Sequence variants of an antibody Fv directed at ribosomal protein eL31

The site considered here posed a problem of mixed chemistry. An exposed tryptophan and several aliphatic side chains lay among arginines and lysines, so a binder had to cover nonpolar surface beside charged groups that are costly to remove from water. The target was large ribosomal subunit protein eL31 from an unclassified Candidatus Bathyarchaeota archaeon. All structures and binding outcomes were computed predictions, and none was measured in an assay.

Target sequence: MSGEETSEERVITINLKRIWEYSGRVRAPKAVRFVREQAARHLKTNPENVKIDEELNRYIWSRGLKHPPRKVRVKAERTEEDMYVLKLAG

Starting Fv: VH: QVQLVQSGAEVKKPGASVKVSCKAFGYTLTDSLIHWVRQAPGQGLEWVGWIDPDLDVTNYAQKFQGRVTMTRDTSISTAYMELSRLRSDDTAVYYCARLNLDTEGLDIWGQGTMVTVSS VL: DIQMTQSPSSVSASVGDRVTIACRASESIDRDLNWYQQRPGKAPQLLIYAASKLQSGVPSRFSGSGSGTDFTLTINSLQPEDFATYYCQQYYTSTSTFGGGTKLEIK

Binder residues carry the prefix H: (heavy chain) or L: (light chain), and residues without a prefix belong to the target. Numbering is sequential along each chain and follows no antibody scheme. Each round was built on and compared with the parent sequence, meaning the best design up to that point.

Round 1. L:R31D reversed the charge of a CDR-L1 residue that had no steady contact with the target. Predicted binding moved downward, and the mutation was not kept. The variant could not be placed on the target with confidence, so there were no contacts from which to explain the decline.

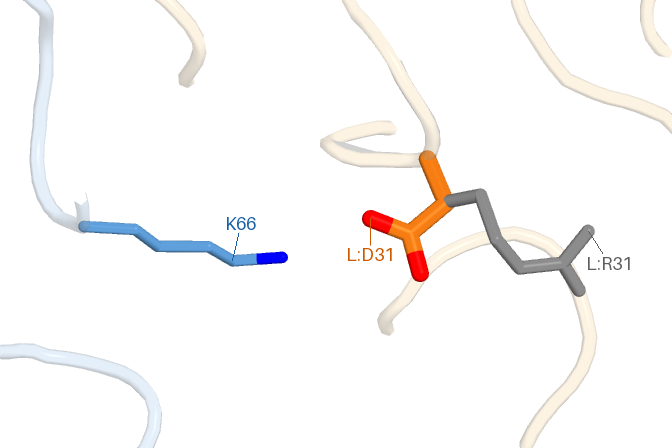
L:R31D near Lys66, with the variant laid onto the parent's pose, the old side chain in gray, the new one in orange and the target in blue. These views use one predicted model apiece and draw its polar contacts as dashes; the text counts only contacts that most of the models share.

Round 2. L:T93G removed a β-branched side chain from CDR-L3, where the threonine had only grazed Gly64. The variant was predicted to be better able to bind and became the parent sequence. L:Gly93 made only faint contact with Trp61 and Gly64, so the gain probably arose from backbone freedom or relief of crowding beside the target's loop.

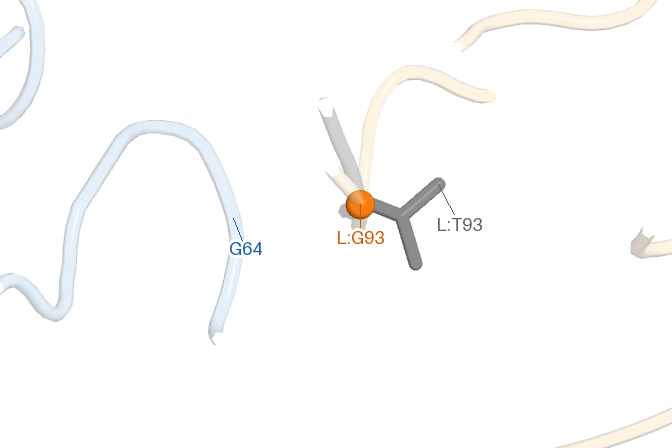
L:T93G beside target residue Gly64.

Round 3. L:R31D was examined again, now in the presence of L:Gly93, with the arginine still lacking a steady partner. Predicted binding was greatly enhanced, and the mutation was carried forward. L:Asp31 formed salt bridges with Arg25 and Lys66, while H:Glu104 gave up its bridge to Lys66. A carboxylate suited these basic residues, but the contrast with round 1 suggested that it could exploit them only once CDR-L3 allowed the light chain to settle against the target.

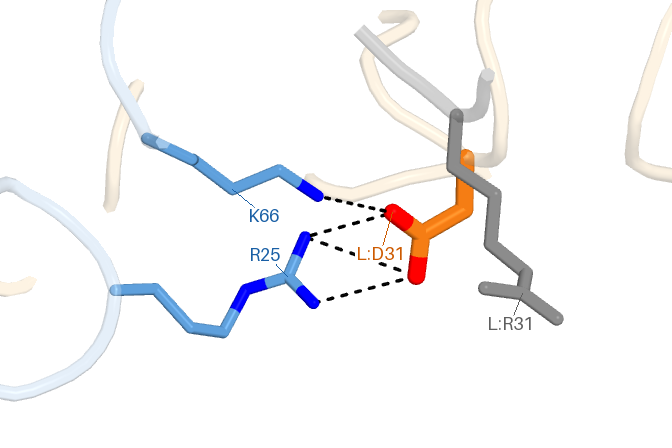
L:R31D with target residues Arg25 and Lys66.

Round 4. H:L55W enlarged a CDR-H2 leucine that had rested against Val32, Arg33 and Arg36 on a target helix. The direction of predicted binding was sharply downward, and the leucine stayed. No reliable bound arrangement emerged. The rigid indole was probably too large for a surface that leucine already fitted.

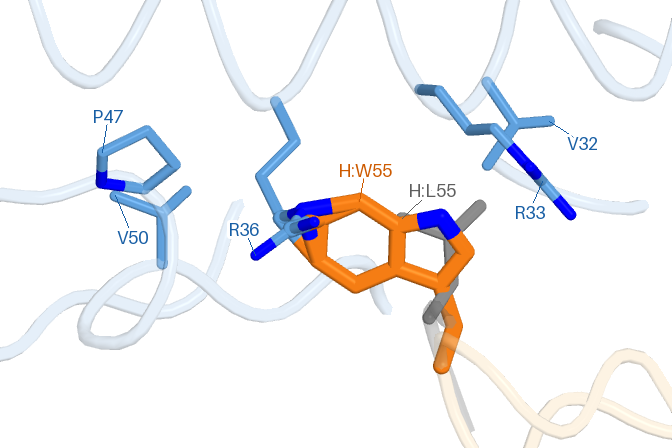
H:L55W among target residues Val32, Arg33, Arg36, Pro47 and Val50.

Round 5. H:E104W replaced the CDR-H3 glutamate that had lain against Arg25 and Val26 and formed a salt bridge with Arg25. The variant was expected to be far less able to bind and was set aside. Its position on the target was uncertain. Loss of the charge pair, added bulk or both could have been responsible.

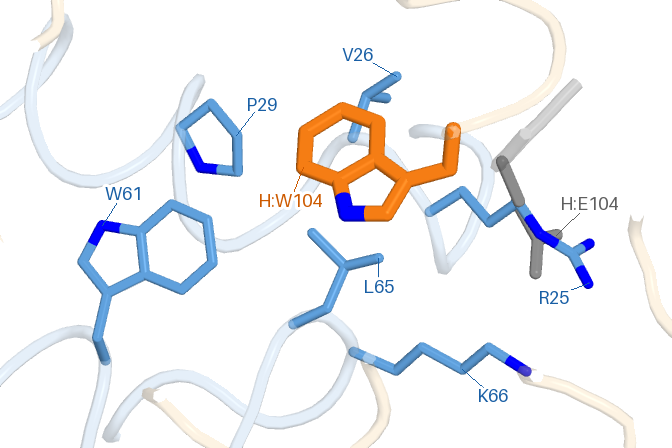
H:E104W with target residues Arg25, Val26, Pro29, Trp61, Leu65 and Lys66.

Round 6. L:Y92I exchanged an aromatic CDR-L3 residue for a branched aliphatic one. In the parent sequence, the tyrosine had brushed Arg63, Gly64, Leu65 and His67. Modelled binding was greatly diminished, and the tyrosine was retained. L:Ile92 made a main-chain hydrogen bond to the backbone of Leu65, so the contacts alone did not explain the loss. A flat ring may have supported the loop's shape better than a β-branched side chain.

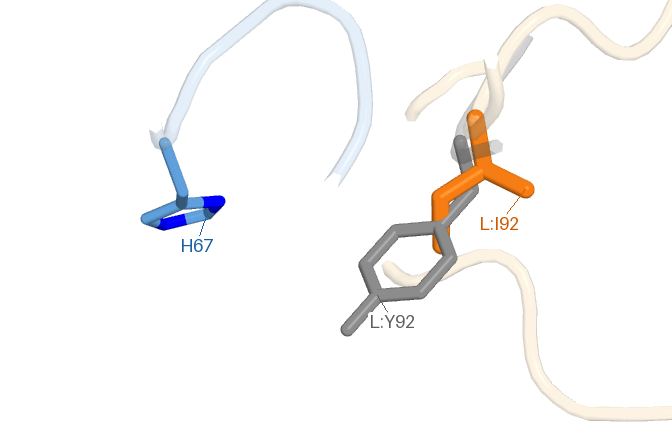
L:Y92I near target residue His67.

Round 7. L:D30W placed a tryptophan in CDR-L1 where aspartate had been in marginal contact with His67. Predicted binding fell steeply, and the parent sequence stood. L:Trp30 found no steady partner, although H:Asn59 gained a hydrogen bond to Arg58 and H:Glu104 gained packing and a salt bridge with Lys66. The mutation may have traded useful negative charge near a basic surface for a large ring with nothing to cover.

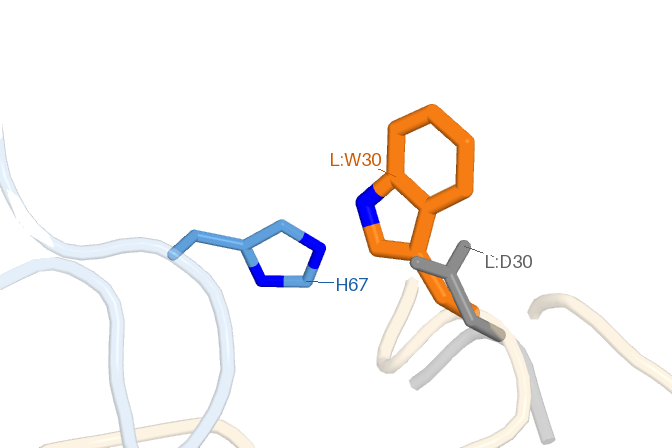
L:D30W near target residue His67.

Round 8. H:E104Q preserved the size but removed the charge of the glutamate that had paired with Arg25 and contacted Val26. The variant was predicted to be much less able to bind and was dropped. H:Gln104 lay against Arg25 and Leu65 without a salt bridge. Backbone hydrogen bonds linking H:Thr30 to Arg33 and H:Asp54 to Arg36 also disappeared, as did the contact of H:Leu33 with Trp61. Together with round 5, this pointed to the charge itself as an anchor for the heavy chain.

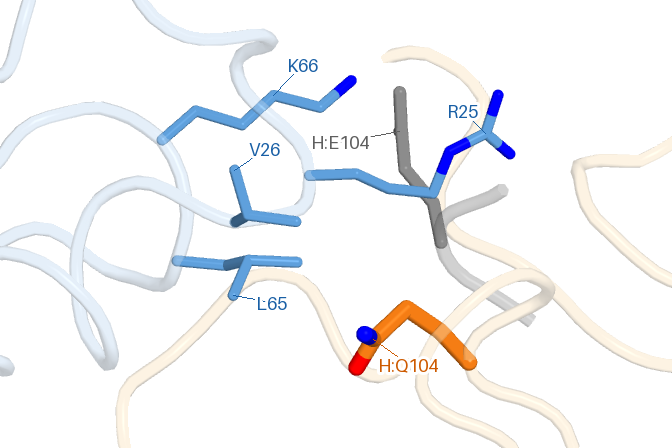
H:E104Q with target residues Arg25, Val26, Leu65 and Lys66.

Round 9. L:S94N introduced a slightly larger polar residue at a CDR-L3 position that had contacted Trp61. Computed binding was essentially unaffected, and the serine remained. L:Asn94 also rested on Trp61, while L:Asp32 lost its packing against Lys66. The amide apparently offered this helix little that the hydroxyl did not.

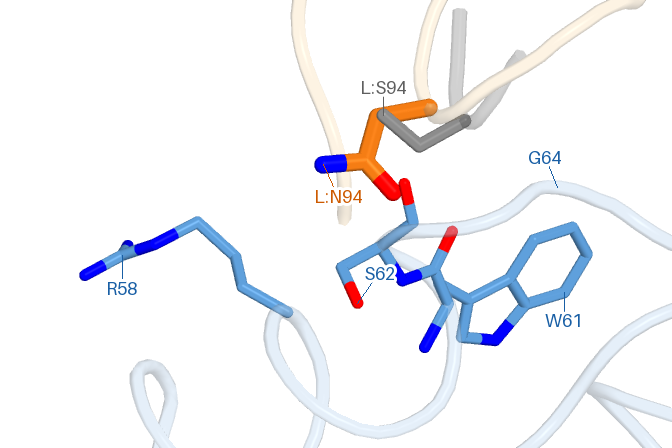
L:S94N with target residues Arg58, Trp61, Ser62 and Gly64.

Round 10. L:D31N neutralized the aspartate that had bridged Arg25 and Lys66. The predicted effect on binding was downward, so the aspartate was kept. L:Asn31 held only a hydrogen bond to Lys66, and H:Glu104 recovered its salt bridge with that lysine. Because asparagine and aspartate are nearly identical in shape, the comparison suggested that charge contributed beyond hydrogen bonding alone.

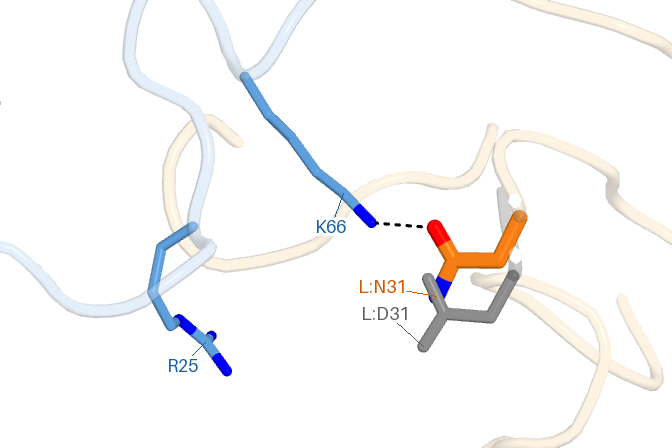
L:D31N with target residues Arg25 and Lys66.

Round 11. L:D32E added a methylene to the neighboring aspartate, which had formed salt bridges with Arg25 and Lys66 and packed against the lysine. The variant was expected to be less able to bind and was not adopted. L:Glu32 contacted Gly64 and Lys66 and hydrogen-bonded to the Leu65 backbone, and L:Tyr92 settled against Arg63. The salt bridges at L:32 were gone, probably because the longer side chain carried its carboxylate past the best position for pairing.

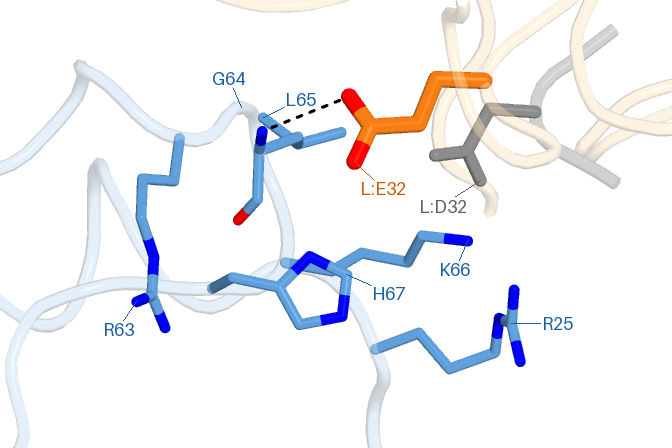
L:D32E with target residue Arg25 and the stretch from Arg63 to His67.

Round 12. H:S32Y was examined at a CDR-H1 serine that had only just reached Arg33. Predicted binding was severely diminished, and the mutation was rejected. The tyrosine touched Arg33 just as lightly, leaving the result unexplained by target contacts. Its bulk might have disturbed the adjoining heavy-chain loops.

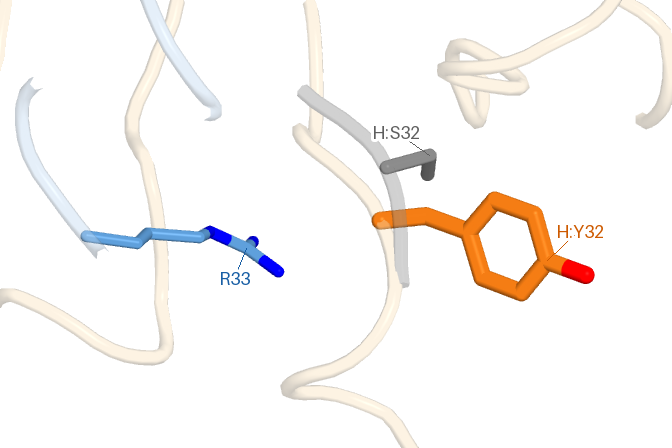
H:S32Y near target residue Arg33.

Round 13. H:L29I + L:K53R + L:S94W altered CDR-H1, CDR-L2 and CDR-L3 together. H:Leu29 had made no steady target contact, L:Lys53 had sat near the like charge of Arg25, and L:Ser94 had rested on Trp61. Predicted binding moved upward, and all three mutations entered the parent sequence. L:Trp94 spread across Arg58, Trp61 and Ser62, L:Arg53 packed against Arg25 despite their shared charge, and H:Ile29 still had no steady partner. Elsewhere, H:Asn59 gained a hydrogen bond to Arg58, and salt bridges joined H:Asp102 to Lys30 and H:Glu104 to Lys66. Packing was lost between H:Leu101 and Val26 and between L:Asp32 and Lys66. The indole's wider coverage was a plausible contributor, but this round could not separate the mutations.

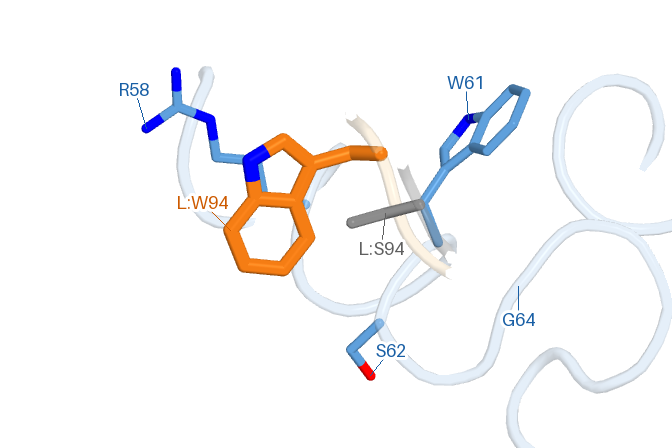
L:S94W with target residues Arg58, Trp61, Ser62 and Gly64.

Round 14. H:P53Q replaced a CDR-H2 proline that had grazed Arg33. The variant was predicted to be less able to bind, and the proline stayed. H:Gln53 had no steady target contact. Although H:Glu104 gained contact with Val26, packing of H:Leu33 on Pro29 and of H:Asp54 on Arg33 was lost, along with the hydrogen bond from H:Asn59 to Arg58. Proline probably helped to hold the flanking aspartates in place around Arg33.

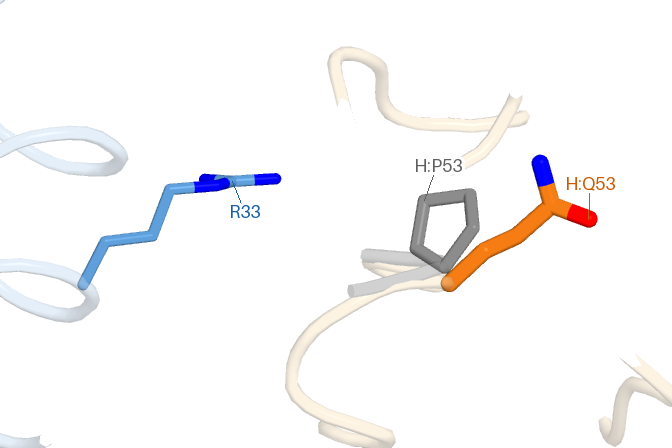
H:P53Q near target residue Arg33.

Round 15. L:W94G removed the side chain that had covered Arg58, Trp61 and Ser62. Modelled binding was diminished, and the tryptophan was retained. L:Gly94 merely skimmed Trp61 and Gly64. H:Leu101 gained contact with Arg33, but H:Asn59 lost its hydrogen bond to Arg58, H:Glu104 its bridge to Lys66 and L:Tyr92 its packing against Arg63. This supported a contribution from the indole, although a comparison with glycine could not establish its share of the gain in round 13.

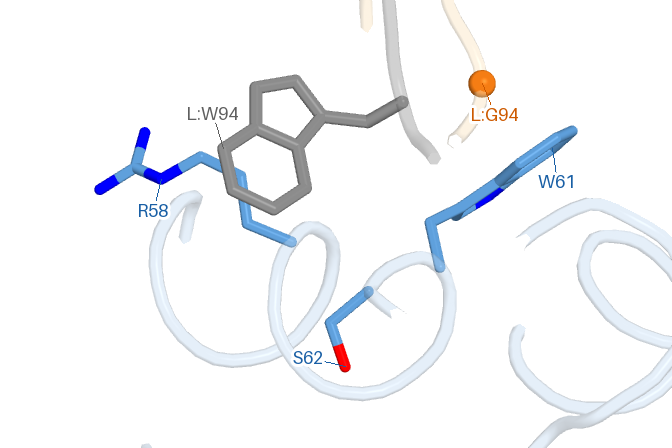
L:W94G with target residues Arg58, Trp61 and Ser62.

Round 16. L:G93V added a side chain where glycine had lain lightly along Trp61, Ser62, Arg63 and Gly64. Predicted binding turned sharply downward, and the glycine was kept. L:Val93 grazed only Gly64. L:Asp32 gained contacts with Arg25 and Lys66, and L:Tyr92 a backbone hydrogen bond with Leu65, but the heavy chain lost contacts with Pro29, Lys30 and Arg58. Both valine and threonine had thus ranked below glycine, suggesting that a β-branched residue here altered how the whole Fv was seated.

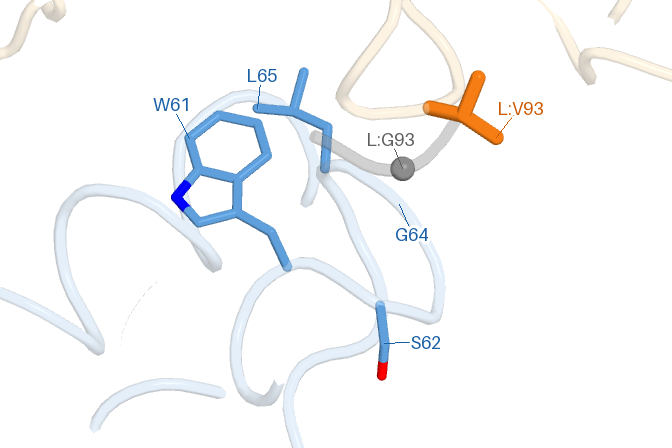
L:G93V with target residues Trp61, Ser62, Gly64 and Leu65.

Round 17. L:Y92F removed the hydroxyl from the tyrosine, which in this parent sequence had lain against Arg63. The variant was expected to be about as able to bind and was not carried forward. L:Phe92 contacted Arg63 and Gly64, while H:Leu33 lost its packing against Pro29. Read with round 6, the result implied that the ring mattered and the hydroxyl was dispensable.

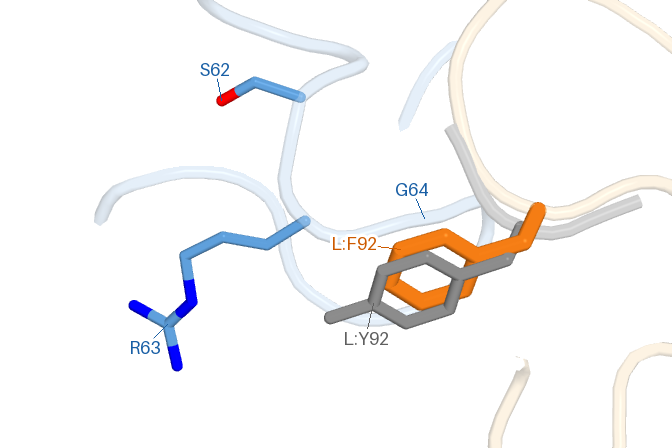
L:Y92F with target residues Ser62, Arg63 and Gly64.

Round 18. L:S96W was examined near the end of CDR-L3, where serine had made no steady contact with the target. Predicted binding was enhanced, and the mutation was kept. L:Trp96 had no steady target contact either, and the hydrogen bond from H:Asn59 to Arg58 disappeared, as did the salt bridges from H:Asp102 to Lys30 and from H:Glu104 to Lys66. The contacts therefore did not account for the gain. The indole may have braced the loop or the junction between the variable domains.

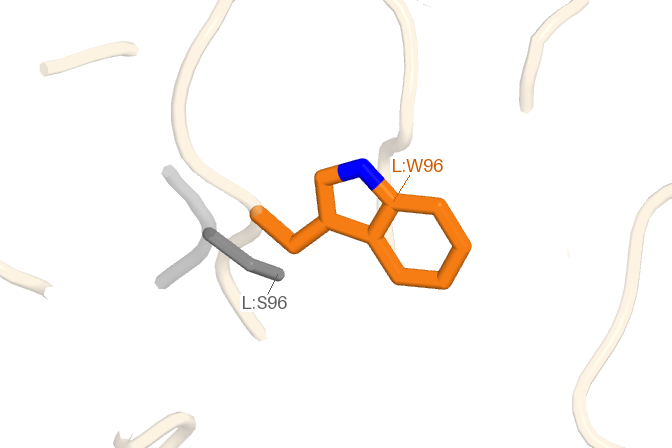
L:S96W, with no target residue close enough to be drawn.

The best design overall was that of round 18, which carried H:L29I + L:R31D + L:K53R + L:T93G + L:S94W + L:S96W. Its predicted binding was far better than that of the starting Fv, and its interface was modelled with confidence.

Final Fv: VH: QVQLVQSGAEVKKPGASVKVSCKAFGYTITDSLIHWVRQAPGQGLEWVGWIDPDLDVTNYAQKFQGRVTMTRDTSISTAYMELSRLRSDDTAVYYCARLNLDTEGLDIWGQGTMVTVSS VL: DIQMTQSPSSVSASVGDRVTIACRASESIDDDLNWYQQRPGKAPQLLIYAASRLQSGVPSRFSGSGSGTDFTLTINSLQPEDFATYYCQQYYGWTWTFGGGTKLEIK

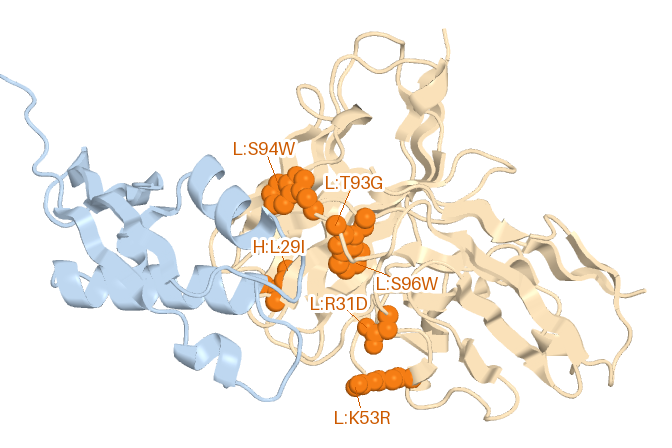
The whole final complex, with the target in pale blue, the binder in pale orange and the side chains that differ from the start as orange spheres.

Taken together, the predictions favored well-placed carboxylates against the target's basic patches. Arg25 and Lys66 were met by L:Asp31 and L:Asp32, with H:Glu104 also pairing with Arg25. Amides served less well at L:31 and H:104, as did the longer glutamate at L:32, and L:Asp31 helped only once L:Gly93 was present. At the other patch, H:Asp52 and H:Asp54 paired with Arg33, and the latter also with Arg36, although neither was varied.

For the nonpolar surface, the predictions favored side chains matched to the available space: leucine at H:55 against Val32, Arg33 and Arg36, and tryptophan at L:94 across Arg58 and Trp61. H:Leu33, H:Trp50, H:Leu101 and L:Tyr91, all untested, completed the cover over Pro29, Trp61 and Leu65. Residues with little direct contact also mattered, with preferences for glycine at L:93, an aromatic ring at L:92, proline at H:53 and tryptophan at L:96. The changes to avoid, on these predictions, were neutralizing the acids facing Arg25 and Lys66, β-branching at L:92 or L:93, and large aromatic residues at H:32, H:55, H:104 or L:30.